# Fitting antibody loops to an acidic, partly hydrophobic surface

The site on this DUF1128 domain-containing protein from Thermoactinomycetaceae poses a mixed chemical problem. Its helices place glutamates, which need water or polar partners, beside methionines and leucines, which favor burial. An antibody Fv must accommodate both.

Target sequence: MKRRDNLERMDEVNLEVANQANLEFLVKEIKGHLKIVNAALISPEDFRISDYEDLLEIYQLIQKKQGRLTMMEIEGILEELGELRKAHRS

Starting Fv: VH: EVQLVQSGAEVKKPGSSVKVSCKASGGTFSSGTTSWVRQAPGQGLEWMGGYINYWDIANYAQKFQGRVTITADESTSTAYMELSSLRSEDTAVYYCARIGRDRDGRIILIPGGLAYWGQGTLVTVSS VL: DIQMTQSPSSLSASVGDRVTITCRASQSIYSSLNWYQQKPGKAPKLLIYDASSLQSGVPSRFSGSGSGTDFTLTISSLQPEDFATYYCQQHFLSTYTFGQGTKLEIK

Backbone model:
Amino acid sequence: MKRRDNLERMDEVNLEVANQANLEFLVKEIKGHLKIVNAALISPEDFRISDYEDLLEIYQLIQKKQGRLTMMEIEGILEELGELRKAHRS
Amino acid sequence: EVQLVQSGAEVKKPGSSVKVSCKASGGTFSSGTTSWVRQAPGQGLEWMGGYINYWDIANYAQKFQGRVTITADESTSTAYMELSSLRSEDTAVYYCARIGRDRDGRIILIPGGLAYWGQGTLVTVSS
Amino acid sequence: DIQMTQSPSSLSASVGDRVTITCRASQSIYSSLNWYQQKPGKAPKLLIYDASSLQSGVPSRFSGSGSGTDFTLTISSLQPEDFATYYCQQHFLSTYTFGQGTKLEIK
Repeated sequence: MKRRDNLERMDEVNLEVANQANLEFLVKEIKGHLKIVNAALISPEDFRISDYEDLLEIYQLIQKKQGRLTMMEIEGILEELGELRKAHRS
Repeated sequence: EVQLVQSGAEVKKPGSSVKVSCKASGGTFSSGTTSWVRQAPGQGLEWMGGYINYWDIANYAQKFQGRVTITADESTSTAYMELSSLRSEDTAVYYCARIGRDRDGRIILIPGGLAYWGQGTLVTVSS
Repeated sequence: DIQMTQSPSSLSASVGDRVTITCRASQSIYSSLNWYQQKPGKAPKLLIYDASSLQSGVPSRFSGSGSGTDFTLTISSLQPEDFATYYCQQHFLSTYTFGQGTKLEIK
């Protein structure tokens, strides 16, 4: 039953569409899996739609690993997020 | 091709502190992670800690918690490791190292381990 | 804290031999294990990452296998330049842990 036990995941989120709402969802979900990061440091406002494909790839890989990220994987995700954010700051 | 160049050898007295620098060129310093690994004479490798530059996040091995501080200066692309309350057992070569990643397409979550290493800095602690 | 134990501590072998070095973790680290080679006076060199993936530029005679707690580094045909100390390293939890090393001497 698609509705009861997974309300926030609802399986109706269409992440193939690169829009602002989906961008915010991806950033929120990625942050939730970075246990050593101060969540206040990572904000959806730091990213642009041009980052969407990279953010989606990170999210999908986290889902494939069922959220069991190693320390080196967390560091790699943080490095990639840092590069994306850096590209948008002048 | 990231290159890491460390500061020169040091001789220290017990009870003092040492601060080793690691200057990066090539690649992306500001978003990167720098690990510090030491090796006492004739002994194995020992991870001390790491620092995620862009996010200012440090993680230290329990053995060194309270004595080690790892930082970075983005303006000079330089990482630092400071070890305080030195003892003779701290005599070692200190390495900085950074992750290499296996980038097949756009996948960045499969790191290549510590692929980039500085040349090492010998720190001798003697009275 | 995950402890990494290498076996043997040292070994001697002849050019052309097949050499195996093992590494055991105190708890499951899945495939989160790297292998390094270190020659005297030099920094370590990454050989194998994530248990079995060969780092770029490393000769194909090197291979890694295993998962969980037991891992193996294999040199299929030993060459004179392969004498060195070999280290495994886990990266599963919040810290990295190296094995104590295996010194490989060429007869």

All structures and binding outcomes here come from computation, with no experimental measurement behind them. Binder residues carry HC (heavy chain) or LC (light chain), and unprefixed residues belong to the target. Numbering is sequential along each chain.

Initially, CDR-H1 and CDR-H2 lie along the target helix carrying E75, L78 and E79, CDR-H3 reaches across to E57, and CDR-L3 meets T70, M71 and M72. Each variant is made from, and compared with, the parent sequence, meaning the best design so far.

## HC S30Q and HC R101Y

Problem: How does a variant with HC S30Q and HC R101Y compare with the parent sequence in predicted affinity?

Solution: It matches closely, and neither mutation is kept. In CDR-H1, glutamine loses serine's hydrogen bond to K86. In CDR-H3, tyrosine stays against G76 but gives up arginine's salt bridge to E79. New contacts from HC Y54 to E79, E83 and R85 may compensate.

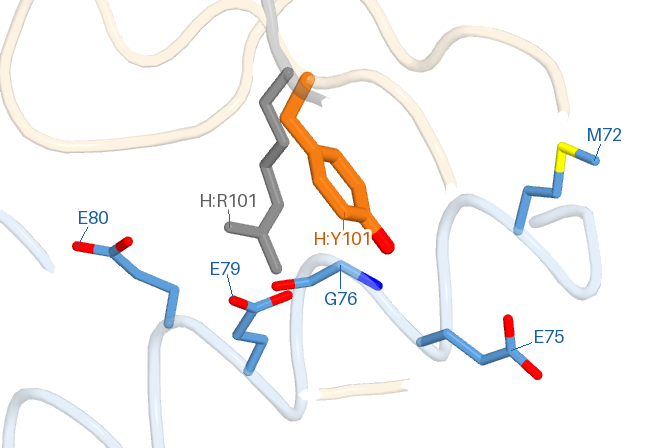
HC R101Y, with the old side chain gray, the new one orange, and target residues including G76 and E79 blue. These views use one predicted model apiece and draw its polar contacts as dashes; only those that persist from model to model count as bonds in the text.

## LC F92N

Problem: Suppose LC F92N is introduced. What happens to modelled binding?

Solution: Modelled binding increases, and the mutation is carried forward. The CDR-L3 phenylalanine makes a backbone hydrogen bond with M71, whereas asparagine only grazes T70 and M71. HC W55 gains contact with R85, but other contacts disappear, so the cause of the improvement is unclear.

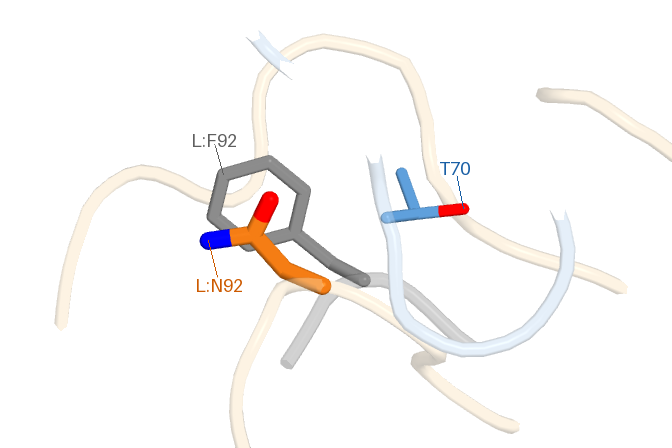
LC F92N beside target T70.

## HC I52M

Problem: Is the HC I52M variant predicted to be a poorer binder than the parent sequence?

Solution: No, it is predicted to be equivalent, and isoleucine stays. Both side chains rest against E75 and L78 from CDR-H2. Flexible, nonpolar methionine seems to fill the same space adequately, although HC T33 loses a hydrogen bond to E79.

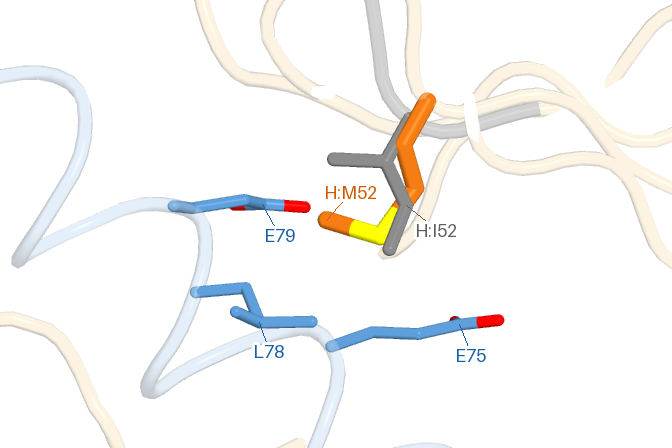
HC I52M with target E75, L78 and E79.

## LC Y96F

Problem: Does LC Y96F improve computed binding, or is it a liability?

Solution: It is a predicted liability and is dropped. This CDR-L3 tyrosine lies against M71 and M72 and hydrogen-bonds to E75. Phenylalanine retains only the M72 contact. Since the two differ by just a hydroxyl, that group probably both satisfies the carboxylate and positions the ring.

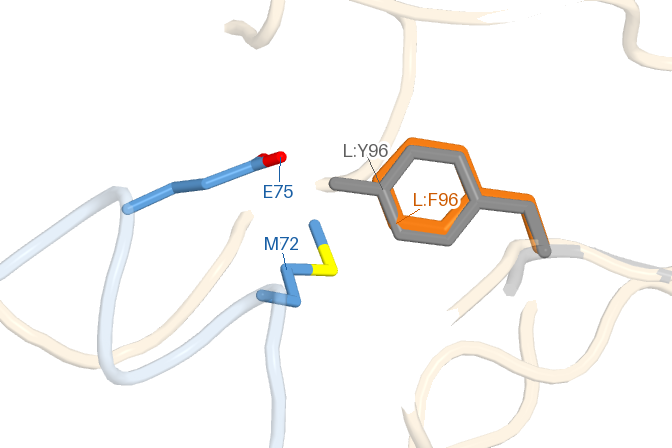
LC Y96F near target M72 and E75, with the old binder overlaid on the new pose.

## HC G105H and LC N92Q

Problem: With HC G105H and LC N92Q together, how does expected affinity compare with that of the parent sequence?

Solution: It falls short, and both are discarded. Histidine in CDR-H3 brushes E57, where glycine has no stable contact. Glutamine, like asparagine, only skims T70 and M71. HC R101 gains a salt bridge to E80 but leaves G76. Neither mutation can be blamed individually.

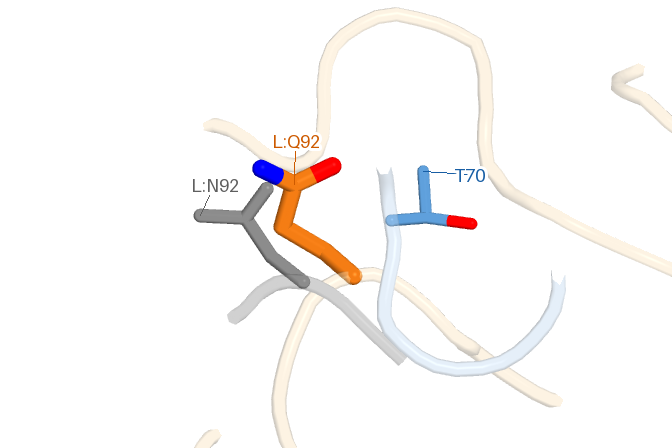
LC N92Q beside target T70.

## LC Y96S

Problem: What happens to predicted binding with LC Y96S?

Solution: Predicted binding decreases, so tyrosine stays. Serine has a hydroxyl but is apparently too short to deliver it to E75, and the contacts with M71 and M72 vanish too. A new salt bridge from HC R103 to E83 does not make up the difference.

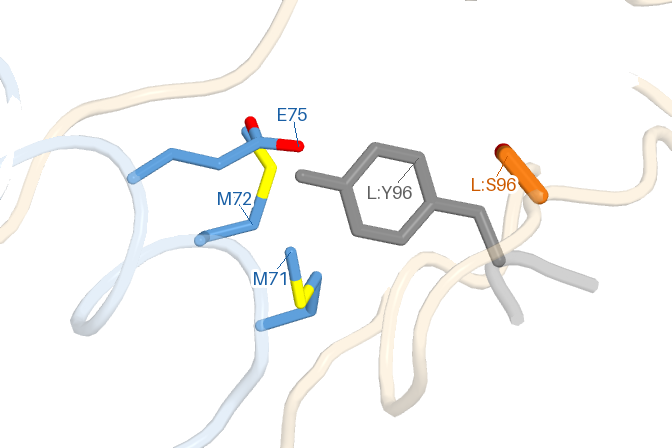
LC Y96S with target M71, M72 and E75.

## LC Y96R

Problem: Is the LC Y96R variant modelled as a poorer binder than the parent sequence?

Solution: Yes, it is modelled as poorer and is set aside. Arginine preserves the M71 and M72 contacts and replaces the hydrogen bond to E75 with a salt bridge. However, HC L109 loses I58 and E80, and LC Y30 loses R68. Taken together, the substitutions here suggest a need for both a rigid ring and a polar tip.

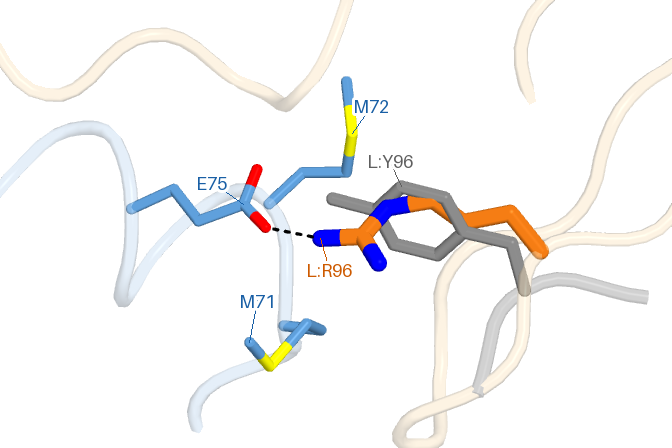
LC Y96R with target M71, M72 and E75.

## HC W55L

Problem: Is HC W55L a help or a liability for predicted binding?

Solution: It is a predicted liability, and tryptophan remains. The CDR-H2 indole spans L41, I42, L78, L81, G82 and R85 and hydrogen-bonds to the L78 backbone. Leucine reaches only I36, L41 and L78, and the pose shifts. Hydrophobicity alone seems insufficient without the ring's breadth and hydrogen-bond donor.

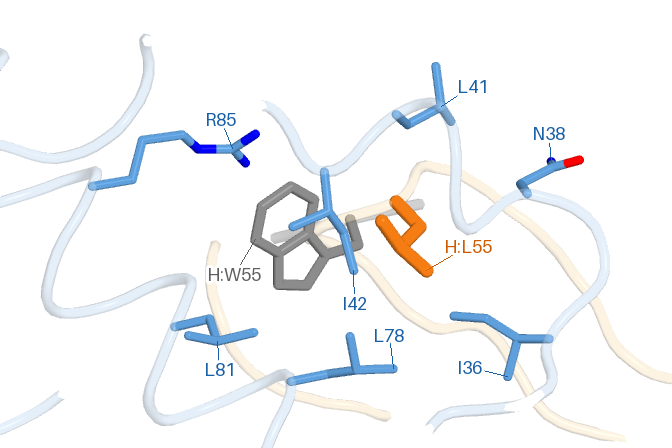
HC W55L among target I36, L41, I42, L78, L81 and R85.

## LC L93I

Problem: How does the LC L93I variant measure up to the parent sequence in computed affinity?

Solution: It is a close match and is not adopted. Either isomer only brushes M71 from CDR-L3, so moving the branch point probably matters little. Some CDR-H3 contacts lapse without evident cost.

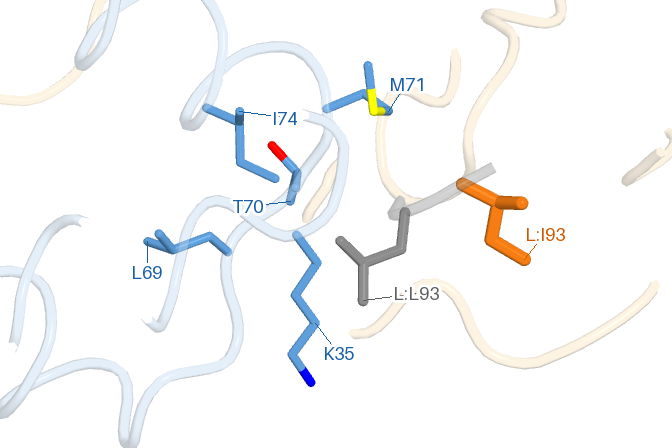
LC L93I near target T70, M71 and I74.

## HC L114E

Problem: If HC L114E is introduced, how does modelled binding respond?

Solution: Modelled binding increases, and the mutation joins the parent sequence. Leucine at the base of CDR-H3 touches M72, while glutamate has no persistent target contact. Backbone hydrogen bonds form from LC H91 to M72 and from LC N92 to M71, although some HC contacts fade. The benefit may therefore be indirect, through better seating of CDR-L3.

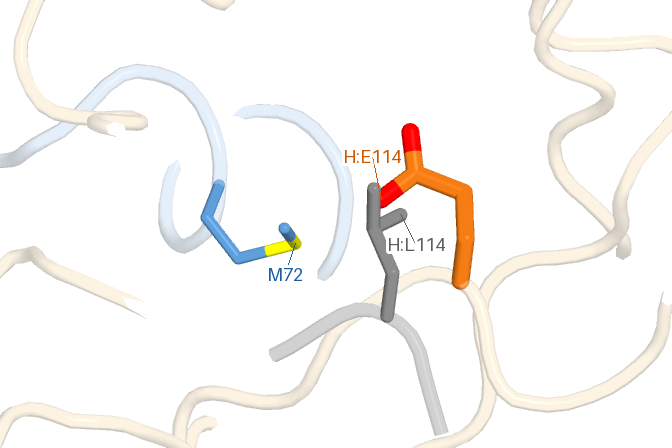
HC L114E with target M72.

## HC I52K and LC N92S

Problem: Is a variant with HC I52K and LC N92S expected to bind more poorly than the parent sequence?

Solution: Yes, it is expected to bind far more poorly and is rejected. In the parent sequence, HC I52 meets E75 and L78, and LC N92 bonds to the M71 backbone. The variant cannot be placed reliably on the target, so its contacts are unknown. Burying lysine's charge beside L78 could be costly, but the two mutations are not separated.

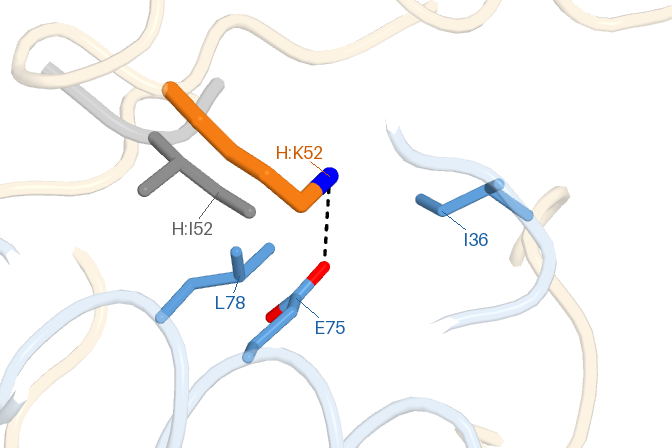
HC I52K with target I36, E75 and L78.

## HC Y54L and HC I108S

Problem: Do HC Y54L and HC I108S improve predicted binding, or are they a liability?

Solution: They improve predicted binding, and both are kept. In CDR-H2, tyrosine contacts G82, R85 and K86, with a hydrogen bond to R85. Leucine lies against G82 and E83 and bonds to R85 through its backbone. In CDR-H3, serine gives up isoleucine's contacts with I58 and E80 and just reaches L61, while HC I107 picks up I58. Smaller side chains may let the loops settle, though neither mutation earns the credit alone.

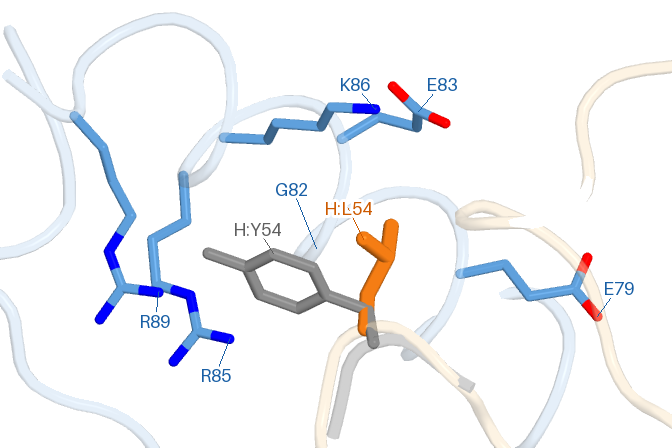
HC Y54L near target G82, E83, R85 and K86.

## HC G112D

Problem: How does the predicted affinity of the HC G112D variant compare with that of the parent sequence?

Solution: It falls short, so glycine stays. Aspartate loses this CDR-H3 position's faint contact with M72, and HC L109 leaves I77. The loop may need glycine's flexibility, or the acidic target surface may repel a carboxylate here.

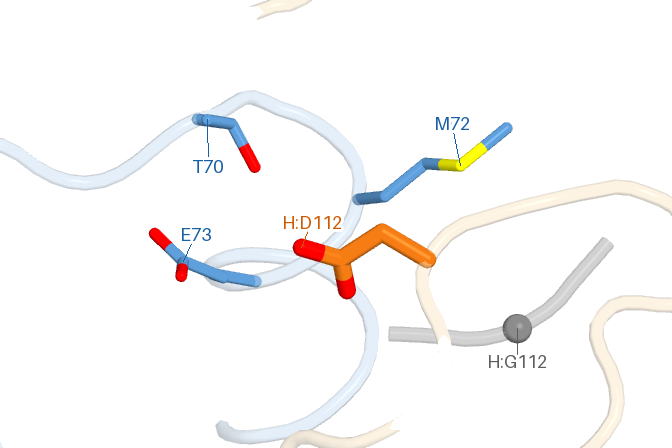
HC G112D with target T70, M72 and E73.

## HC I52W

Problem: What does introducing HC I52W do to computed binding?

Solution: Computed binding decreases sharply, and the variant is dropped. Tryptophan keeps isoleucine's contacts with E75 and L78 and adds M71, but HC T33 loses its hydrogen bonds to E79 and HC I57 leaves V37. Given that methionine is tolerated, the bulky ring probably displaces its neighbors.

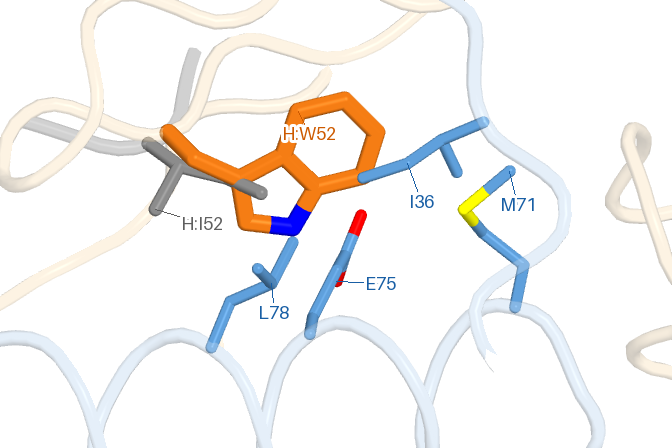
HC I52W among target M71, E75 and L78.

## HC I107L and HC L109F

Problem: Do HC I107L and HC L109F make a poorer predicted binder than the parent sequence?

Solution: No, the prediction is about equal, and neither is retained. HC I107 contacts E57, I58 and E80, whereas its replacement merely grazes L61. Phenylalanine keeps the L61 and I77 contacts and adds G76, and HC R103 gains a salt bridge to E79. Gains and losses within CDR-H3 plausibly cancel.

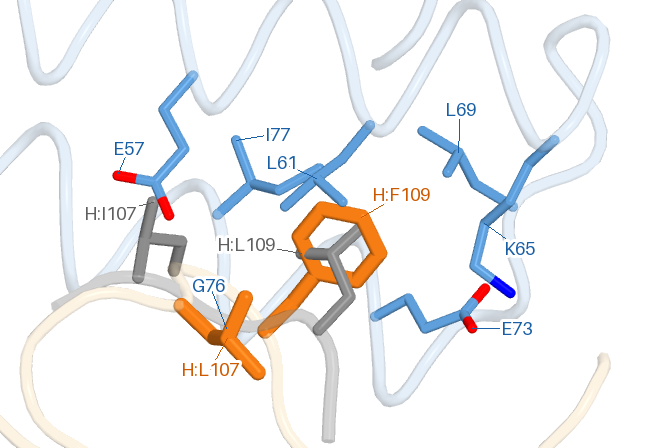
HC I107L and HC L109F with target E57, L61, G76 and I77.

## HC I57E

Problem: Does HC I57E help modelled binding, or hinder it?

Solution: It hinders modelled binding and is discarded. This CDR-H2 isoleucine covers nonpolar V37 and L41. Glutamate instead meets I36 and N38, hydrogen-bonding to the latter. Those bonds apparently fail to repay the lost hydrophobic contact and the cost of stripping water from a charge.

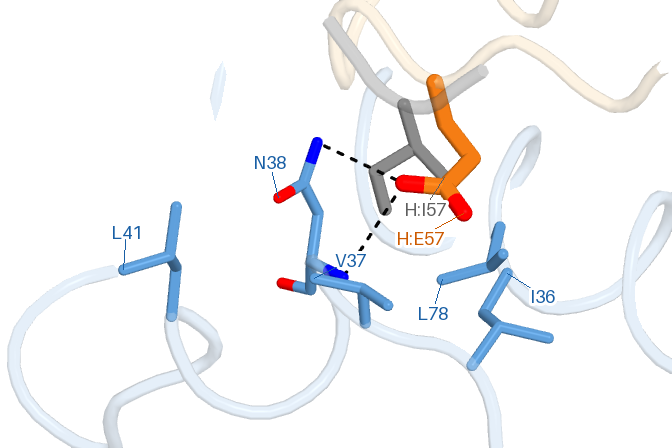
HC I57E near target I36, V37, N38 and L41.

## HC R101L and HC I107R

Problem: Where does a variant with HC R101L and HC I107R stand against the parent sequence in expected affinity?

Solution: It falls far short, and neither is kept. HC R101 pairs with E79, rests on G76 and bonds to the M72 backbone, while leucine hardly reaches E79. Arginine replacing HC I107 loses E57 and I58 and only skims E80. Both CDR-H3 changes may contribute, and relocating a positive charge evidently does not guarantee it a partner.

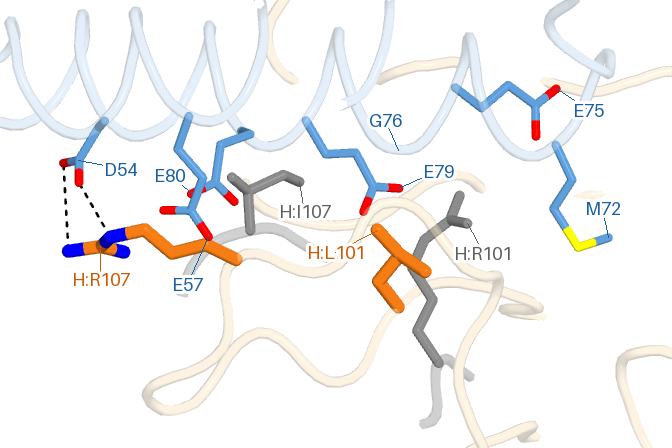
HC R101L and HC I107R with target E57, M72, G76, E79 and E80.

## LC S94T

Problem: Suppose the mutation is LC S94T. What happens to predicted binding?

Solution: Predicted binding stays put, as does the parent sequence. Serine and threonine both make marginal contact with M71 from CDR-L3, where an extra methyl group seems unimportant. HC I99 loses M72 without a clear penalty.

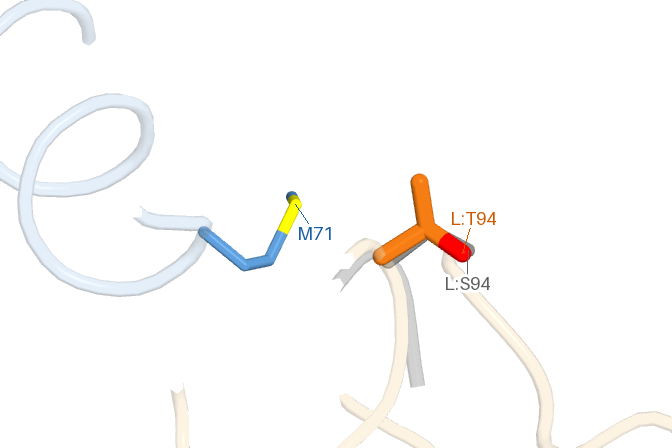
LC S94T beside target M71.

## What this target wants from a binder

The best design carries HC Y54L, HC I108S, HC L114E and LC F92N. It is predicted to bind far better than the starting Fv, with moderate confidence in the modelled interface.

Final Fv: VH: EVQLVQSGAEVKKPGSSVKVSCKASGGTFSSGTTSWVRQAPGQGLEWMGGYINLWDIANYAQKFQGRVTITADESTSTAYMELSSLRSEDTAVYYCARIGRDRDGRISLIPGGEAYWGQGTLVTVSS VL: DIQMTQSPSSLSASVGDRVTITCRASQSIYSSLNWYQQKPGKAPKLLIYDASSLQSGVPSRFSGSGSGTDFTLTISSLQPEDFATYYCQQHNLSTYTFGQGTKLEIK

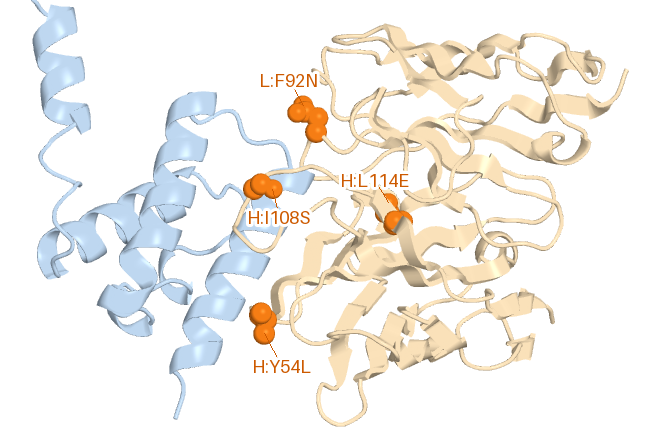
The whole final complex, with the target pale blue, the binder pale orange and side chains that differ from the start as orange spheres.

The predictions favor aromatic anchors that also donate hydrogen bonds: HC W55 in the hydrophobic patch around L41 and L78, and LC Y96 across M71, M72 and E75. They also favor a medium-sized nonpolar side chain at HC 52 and isoleucine over glutamate at HC 57. Around these, HC T33 and HC R101 engage E79, HC R106 pairs with E57, HC I107 and HC L109 cover I58, L61 and I77, and the CDR-L3 backbone bonds to M71 and M72.

The predicted gains come from asparagine at LC 92, glutamate at HC 114, and the pairing of HC L54 with HC S108. The models disfavor shrinking either anchor, removing the LC Y96 hydroxyl, crowding HC 52, or placing an acid at HC 57 or HC 112. Despite the target's acidity, no variant that introduces lysine or arginine improves predicted binding, which suggests that charge cannot substitute for fit.